# Fitting a helical minibinder to a PilZ domain

The starting design is a 75-residue helical minibinder, set against a PilZ domain-containing protein from Betaproteobacteria.

Target sequence: MDRMTERRRDRRIPLGCKVGIRLEGQAAPVVGTCVELSVGGLTIHSSHVPRMDEVFEIAVLPPEPGGVYQPLHARVRVRRCDGLAQPGLYAMGVEIVEVIK

Starting binder: QKKKEKKIIKKFLRKLPKLYELIEDPEASKEEIKKRLKELKKTFKQFKKVFGGNQNQARFYEYVYKKIVKKAKQQ

Modelled complex:
């Protein structure tokens, strides 16, 4: 039996990194928070209403090191969409499709 | 070289959730936590030796590693 499938949501590491979400048709990025990391990807909370399989670029900023250090830029695909208790705030699970230099 | 880097990233990431779960468990064995932390440190050293790719990606995983080590030491 596939034990990893049963516990996928419980296999995550809490984070607290700011993330910029670059969406087509919007001049400015949406600012959110990367709240969890898993082998499959990231969980992001933001005001963006996610759609399944939506693809876009993000920039993840680690909170402490390197005022001169550049963000991690990646192209991601939405794999999970959830609402949150706070109105106007949404959770999305994203898979990293490629890391952008 | 990139296949090697992908394998070590996965190896590193796969060790994190169980260790974090144990650190949060008040009934977890401190001996088991120390053992898994030692294994994670070895894997992270291997990651640093092998990974020659994007610096920002390497820094992100280093941040994750340091966060877990800090949490473990608070126990």
């Amino acid at each position: 039996m596939d034990r990893m499938t049963e516990r996928r949501r419980d296999r995550r590491i809490p984070l607290g990194c700011k993330v910029g979400i670059r969406l087509e048709g919007q001049a400015a990025p949406v600012v959110g928070t990367c709240v969890e990391l898993s082998v499959g990807g990231l969980t992001i909370h933001s005001s963006h209403v996610p759609r399944m399989d939506e693809v876009f670029e993000i920039a993840v900023l680690p909170p402490e090191p390197g005022g001169v250090y550049q963000p991690l830029h990646a192209r991601v695909r939405v794999r999970r969409c959830d609402g949150l208790a706070q109105p106007g705030l949404y959770a999305m699970g994203v898979e990293i499709v490629e890391v952008i230099k | 070289q990139k296949k090697k880097e992908k394998k070590i990233i996965k190896k590193f990431l796969r060790k994190l959730p169980k260790l974090y779960e144990l650190i949060e468990d008040p009934e977890a064995s401190k001996e088991e936590i120390k053992k898994r932390l030692k294994e994670l440190k070895k894997t992270f050293k291997q990651f640093k030796k092998v990974f020659g790719g994007n610096q920002n990606q390497a820094r992100f995983y280093e941040y994750v590693y340091k966060k877990i080590v800090k949490k473990a030491k608070q126990q």

The binder rests on its first and third helices. From helix 1, Leu13 meets the target's Leu37 and Val39, while Leu16, Pro17 and Tyr20 lie along the target loop from Arg11 to Pro14. From helix 3, Phe60 sits among the target's Leu15, Leu37, Leu42, Val60 and Leu72, with Arg59 against target Tyr69 and Tyr63 against target Cys17, Pro62 and Pro63.

All structures and binding effects here come from computational prediction, not measurement. Each variant carries mutations in the binder and is compared with the baseline, the best design so far.

## 1. Arg59Ile

Problem: What does Arg59Ile do to helix 3's contact with the target?

Solution: The variant is predicted to bind more weakly. Arg59 lies against the target's Tyr69, but with isoleucine no reliable pose emerges. A branched hydrocarbon may be a poor substitute for a flexible, polar side chain here.

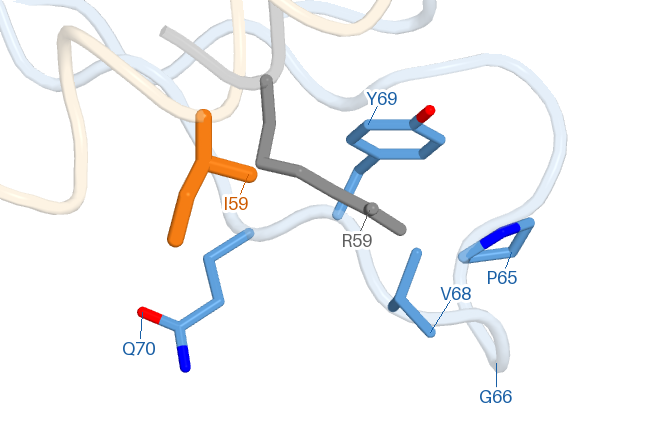
Arg59Ile near target Val68, Tyr69 and Gln70, with the old side chain gray, the new one orange and target residues blue. Dashes in these pictures mark polar contacts in a single prediction; the text follows the consensus of the predictions, so the two can differ.

## 2. Gln55Ser and Phe60Tyr

Problem: How does the binder fare with Gln55Ser and Phe60Tyr together?

Solution: The pair is computed to be unfavorable, and the binder's placement becomes uncertain. Gln55 has no lasting target contact, whereas Phe60 occupies a hydrophobic pocket. Burying a hydroxyl there could be costly, though this variant cannot separate the mutations.

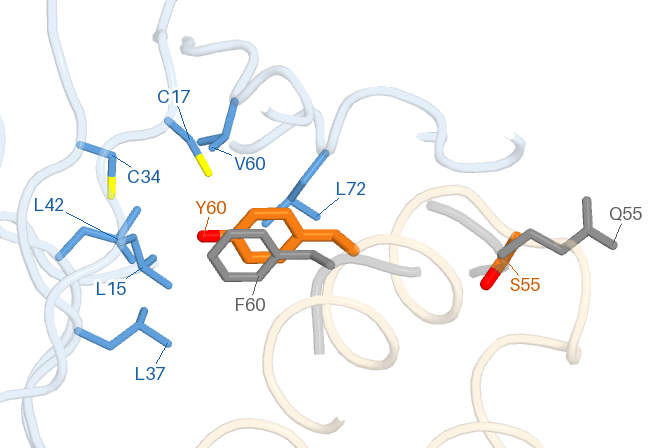
Phe60Tyr and Gln55Ser, with target Leu15, Leu37, Leu42, Val60 and Leu72.

## 3. Arg14Ala

Problem: What follows from Arg14Ala in helix 1?

Solution: Predicted binding weakens, and no dependable pose remains. Arg14 only grazes the target's Val39, so its contacts do not explain the loss.

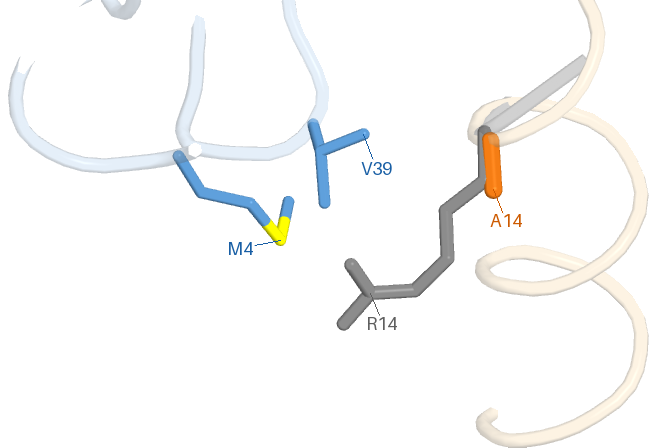
Arg14Ala, overlaid on the earlier design's pose, with target Met4 and Val39.

## 4. Gln55Glu and Phe60Ile

Problem: What happens when Gln55Glu accompanies Phe60Ile?

Solution: This variant is predicted to bind more weakly and cannot be placed with confidence. Isoleucine is hydrophobic but may fill the pocket less well than a phenyl ring. The new charge at position 55 could also contribute.

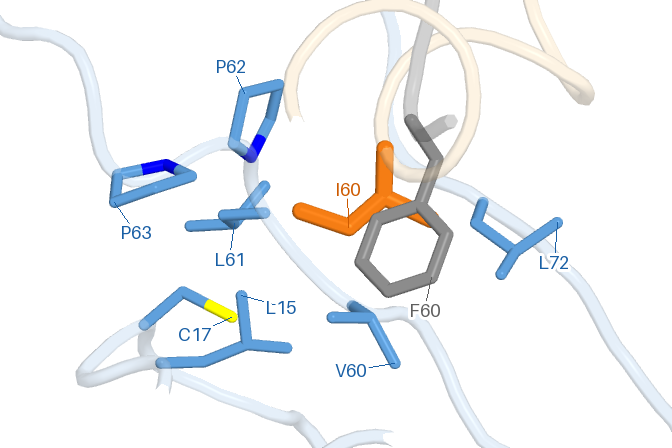
Phe60Ile, with target Leu15, Val60, Pro62 and Leu72.

## 5. Ile68Phe

Problem: Does Ile68Phe, farther along helix 3, make a difference?

Solution: Predicted binding is essentially unchanged. Phenylalanine rests against the target's Ile13, which isoleucine only brushes, but the fuller contact brings no evident gain. The baseline keeps Ile68.

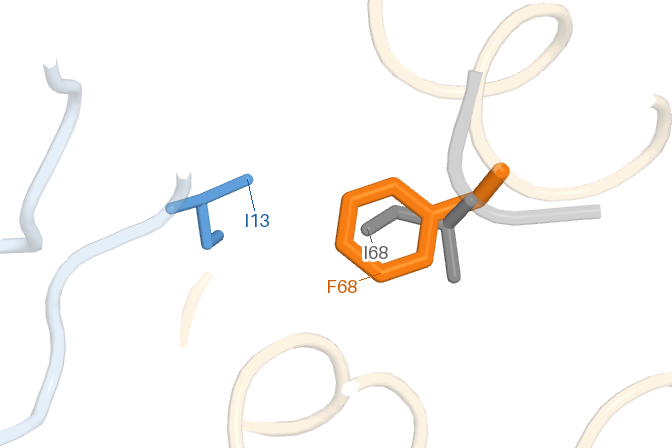
Ile68Phe beside target Ile13.

## 6. Pro17Val

Problem: What is the effect of Pro17Val within helix 1?

Solution: The variant is predicted to bind more tightly and becomes the baseline. Proline contacts the target's Arg11; valine keeps that contact and also reaches Ile13 and Val39. The gain plausibly comes from this hydrophobic packing, and perhaps from restoring the backbone NH that a helix uses for hydrogen bonding.

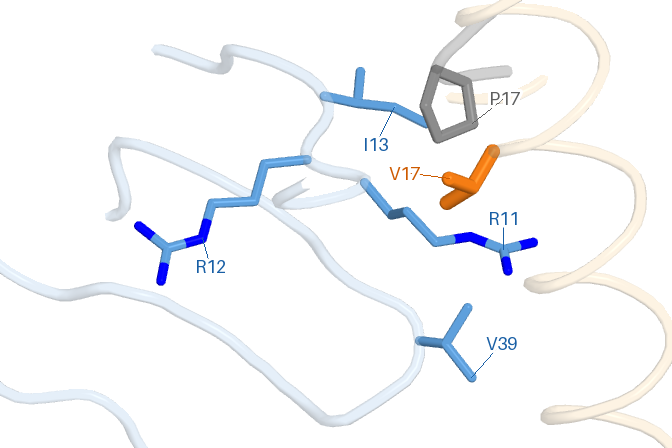
Pro17Val, with target Arg11, Arg12, Ile13 and Val39.

## 7. Leu16Ile and Glu21Trp

Problem: How do Leu16Ile and Glu21Trp act together?

Solution: They are computed to be neutral, and neither is kept. Trp21 trades glutamate's salt bridge with target Arg11 for a hydrogen bond to the backbone of target Arg12. The binder's Ile16 and Ile68 make little or no contact with target Ile13, and Val17 leaves target Val39. Gains and losses may cancel.

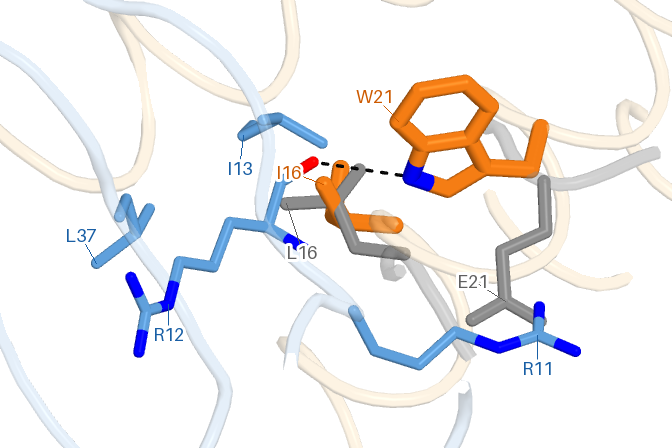
Glu21Trp and Leu16Ile, with target Arg11, Arg12, Ile13 and Leu37.

## 8. Tyr20Ile

Problem: What does Tyr20Ile change along the target's loop?

Solution: The mutation is computed to be unfavorable. Tyrosine spans the target's Arg12, Ile13 and Pro14, while isoleucine reaches only Ile13. The binder's Lys2 also loses a salt bridge to target Glu98, and Arg14 and Val17 leave target Val39. Despite new contacts elsewhere, the broad ring seems to seat helix 1 better.

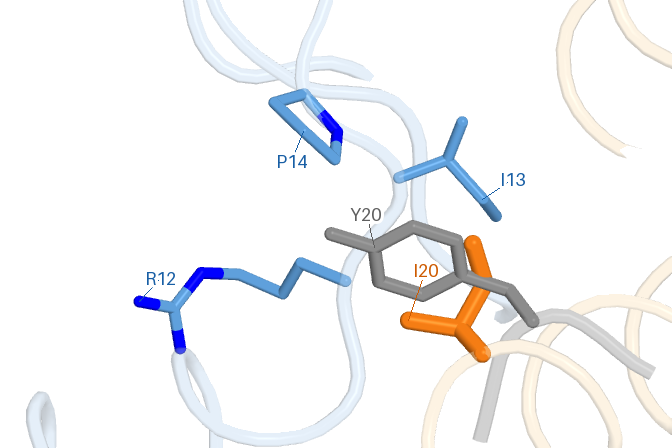
Tyr20Ile beside target Arg12, Ile13 and Pro14.

## 9. Glu24Met and Tyr63Trp

Problem: What comes of pairing Glu24Met with Tyr63Trp?

Solution: Predicted binding stays about level, so the baseline stands. Position 24 has no steady target contact either way. Trp63 adds target Leu15 to tyrosine's partners Cys17, Pro62 and Pro63, but Phe60 loses Leu15 and Val17 loses target Val39. The larger ring appears merely to redistribute the packing.

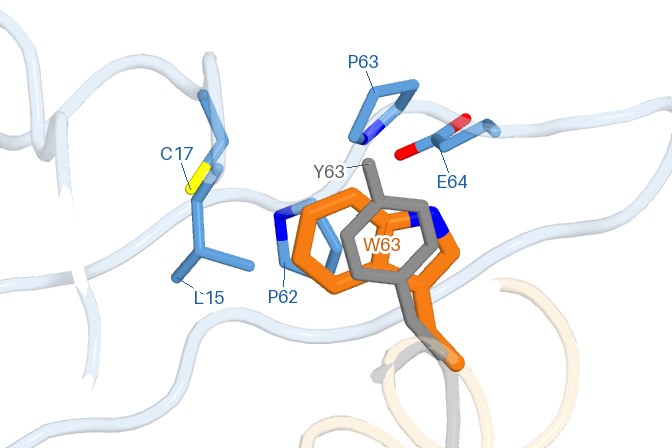
Tyr63Trp, with target Leu15, Cys17, Pro62 and Pro63.

## 10. Phe60Tyr

Problem: What does Phe60Tyr do on its own?

Solution: The variant is predicted to bind much more weakly, with no trustworthy pose. In the baseline, Phe60 nestles against the target's Leu15, Val60, Pro62 and Leu72. The only addition is a hydroxyl, which probably finds neither room nor a hydrogen-bonding partner among these nonpolar side chains.

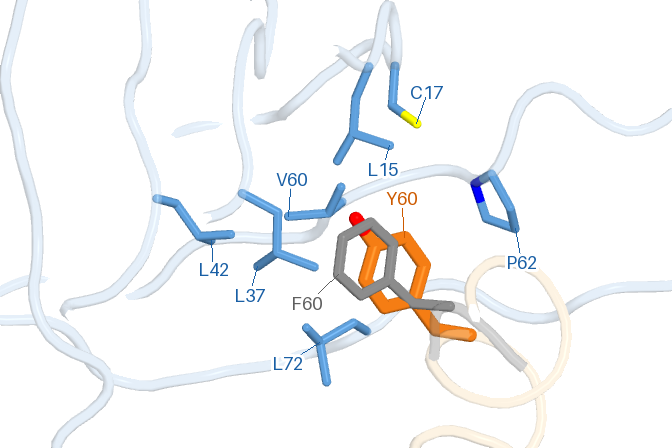
Phe60Tyr, with target Leu15, Val60, Pro62 and Leu72.

## 11. Arg59Ser

Problem: How does the interface respond to Arg59Ser?

Solution: The variant is predicted to bind much more tightly and is the new baseline. Where arginine leans on target Tyr69, serine sits against target Gln70 and hydrogen-bonds to its backbone. The binder's Phe51 now meets target Val99, and Gln57 bonds to the Val99 backbone and touches Ile100. Phe60 gives up target Leu15, and Tyr63 gives up target Cys17. A small polar residue seems to let helix 3 resettle, with a side-chain hydrogen bond that isoleucine could not offer.

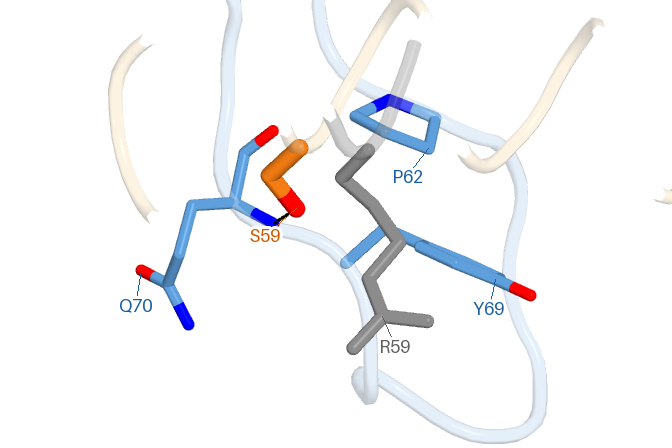
Arg59Ser, with target Pro62, Tyr69 and Gln70.

## 12. Leu16Ile and Glu62Gly

Problem: What results from combining Leu16Ile with Glu62Gly?

Solution: The combination is computed to be strongly unfavorable. Ile16 still meets target Ile13, but Gly62 loses glutamate's contact with target Tyr69. Ser59 picks up Tyr69, while Phe51 and Gln57 lose their new contacts around target Val99. Glycine, which tends to destabilize helices, is the likelier cause, although it is not tested alone.

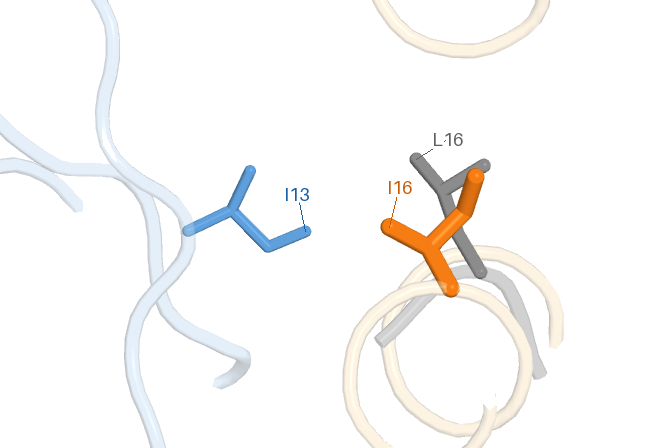
Leu16Ile beside target Ile13.

## 13. Lys2Tyr and Glu21Asp

Problem: How do Lys2Tyr and Glu21Asp affect the design?

Solution: Predicted binding hardly moves, and neither mutation is adopted. Tyr2 replaces a salt bridge to target Glu98 with a hydrogen bond to the backbone of target Val97, possibly an even exchange. Asp21 keeps the bridge to target Arg11, while Val17 slips off target Val39.

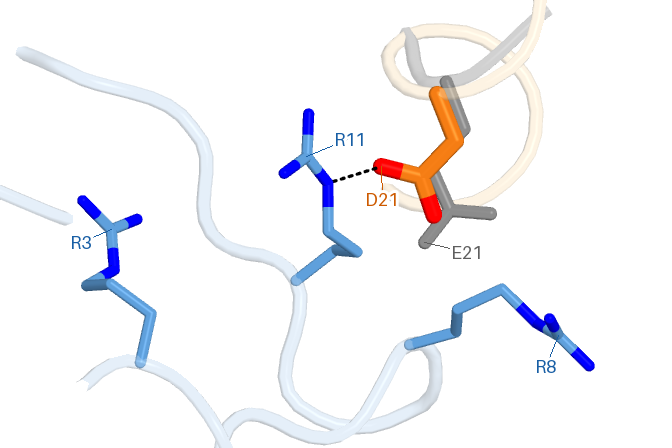
Glu21Asp, with target Arg3, Arg8 and Arg11.

## 14. Glu21Asp

Problem: And what does Glu21Asp do alone?

Solution: It is computed to be neutral, and Glu21 stays. Both acids form a salt bridge with the target's Arg11, whose flexible side chain presumably accommodates either length.

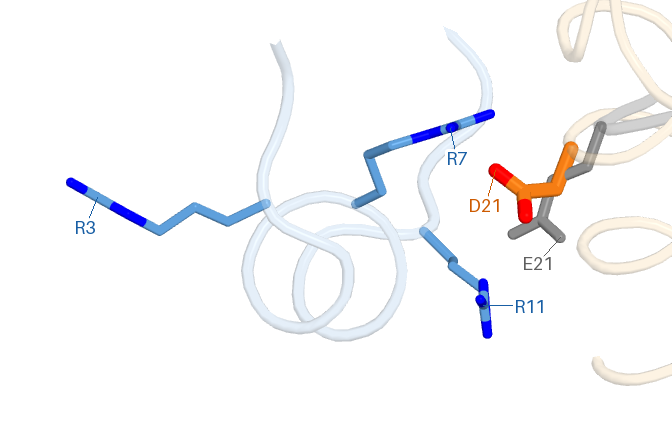
Glu21Asp, with target Arg3, Arg7 and Arg11.

## 15. Phe51Tyr

Problem: What is the consequence of Phe51Tyr in helix 2?

Solution: Weaker binding is predicted. Phenylalanine rests on the target's Val99, but tyrosine holds no steady contact. Gln57 also loses its bond to the Val99 backbone and its contact with target Ile100. The hydroxyl probably disturbs a nonpolar fit that supports these neighboring interactions.

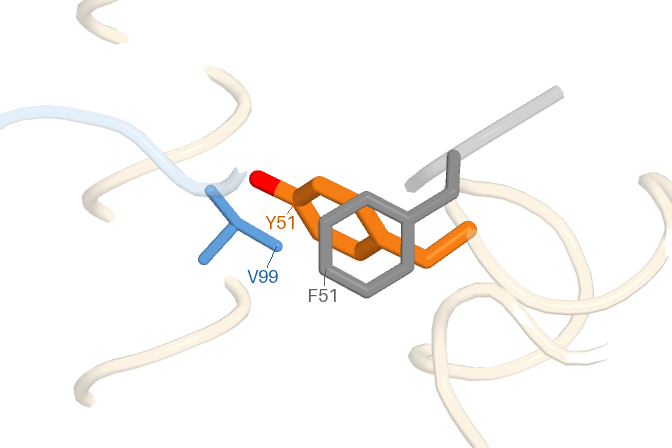
Phe51Tyr near target Val99.

## 16. Ile9Glu

Problem: Does Ile9Glu in helix 1 alter the picture?

Solution: The mutation is computed to be unfavorable. Isoleucine lightly touches target Val99, glutamate lightly touches target Ile96, and Gln57 again loses its backbone hydrogen bond. A charge may be unwelcome beside this hydrophobic strand, even where direct contact is faint.

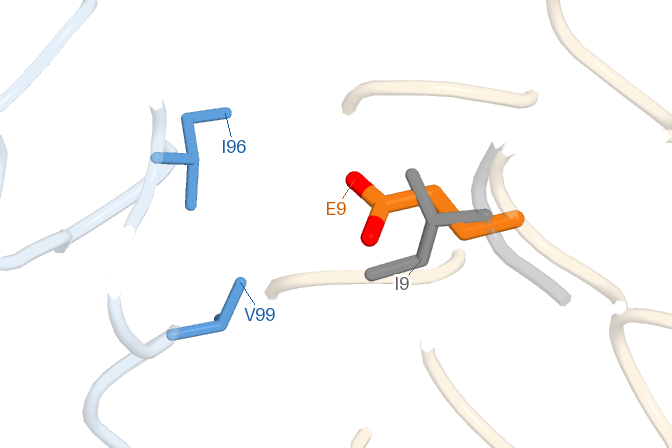
Ile9Glu, with target Ile96 and Val99.

## 17. Tyr61Phe and Tyr63Ala

Problem: What happens with Tyr61Phe and Tyr63Ala together?

Solution: The variant is predicted to bind more tightly, and both mutations enter the baseline. Phe61 keeps target Leu72 and adds Ile96. Ala63 releases target Pro62 but retains Pro63 and Tyr69. The binder's Val64 shifts from target Leu37 to Pro63, Phe60 gains target Leu61, and Val17 gains target Ser38. Shedding a hydroxyl and a bulky ring may permit a snugger fit, but neither mutation can be credited separately.

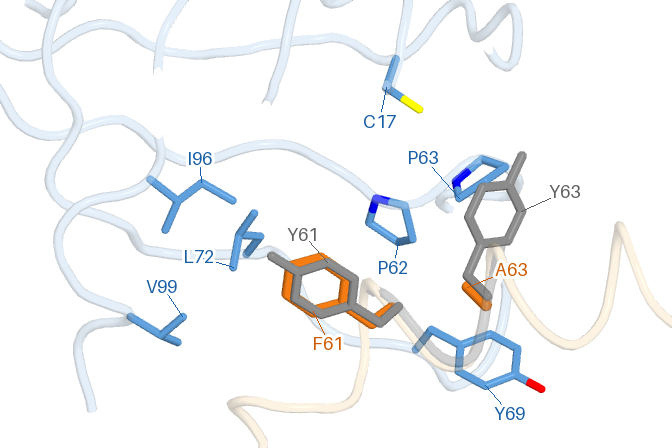
Tyr63Ala and Tyr61Phe, with target Pro62, Pro63, Tyr69, Leu72 and Ile96.

## 18. Gln57Glu

Problem: What does Gln57Glu do near the target's C-terminus?

Solution: Predicted binding is much the same, so Gln57 remains. Glutamate still contacts the target's Val99 and Lys101 but loses the hydrogen bond to the Val99 backbone. Attraction to the nearby lysine might compensate, although no salt bridge is seen.

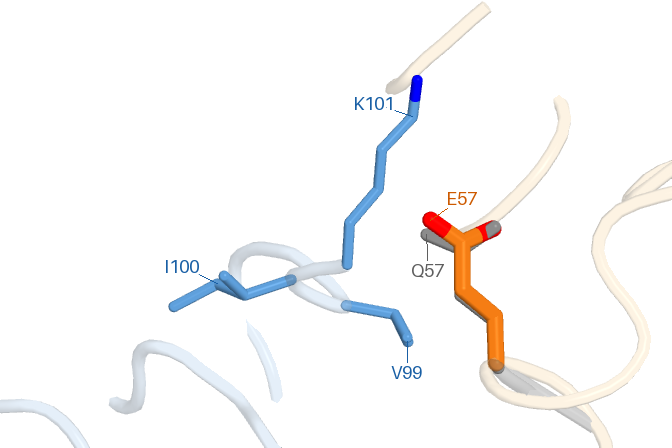
Gln57Glu, with target Val99, Ile100 and Lys101.

## The resulting design

The best design carries Pro17Val, Arg59Ser, Tyr61Phe and Tyr63Ala. It is predicted to bind much more tightly than the starting design, with a confidently modelled interface.

Final binder: QKKKEKKIIKKFLRKLVKLYELIEDPEASKEEIKKRLKELKKTFKQFKKVFGGNQNQASFFEAVYKKIVKKAKQQ

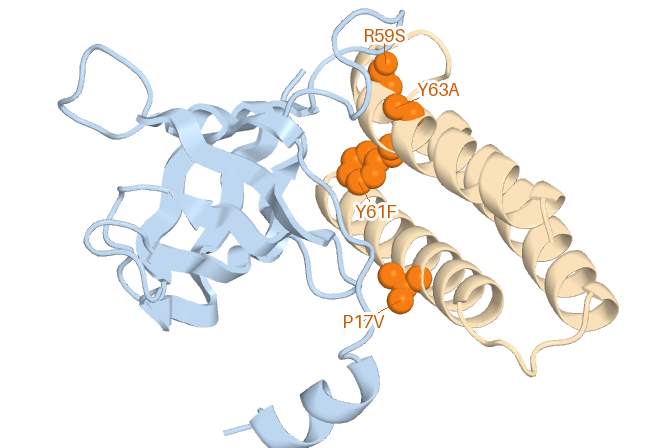
The final complex, with the target pale blue, the binder pale orange and side chains that differ from the start as orange spheres.

## What this target wants

The predictions favor a nonpolar center, with the binder's Phe60 against target Val60, Pro62 and Leu72, and Phe51 on target Val99. On helix 3, they favor a small hydrogen-bonding residue at position 59, facing the target's Gln70 backbone, and Phe61 paired with Ala63.

On helix 1, they favor a compact hydrophobic residue at position 17, between target Ile13 and Val39, and a broad ring at position 20, across target Arg12 to Pro14. The binder's Leu13 and Leu16 provide further hydrophobic packing. The salt bridges from positions 2 and 21 appear replaceable, as does the hydrogen bond from Gln57.

The predictions argue against tyrosine at binder positions 51 and 60, isoleucine at 20 or 59, glutamate at 9, alanine at 14 and, less certainly, glycine at 62. Larger rings at 63 and 68 bring no computed advantage.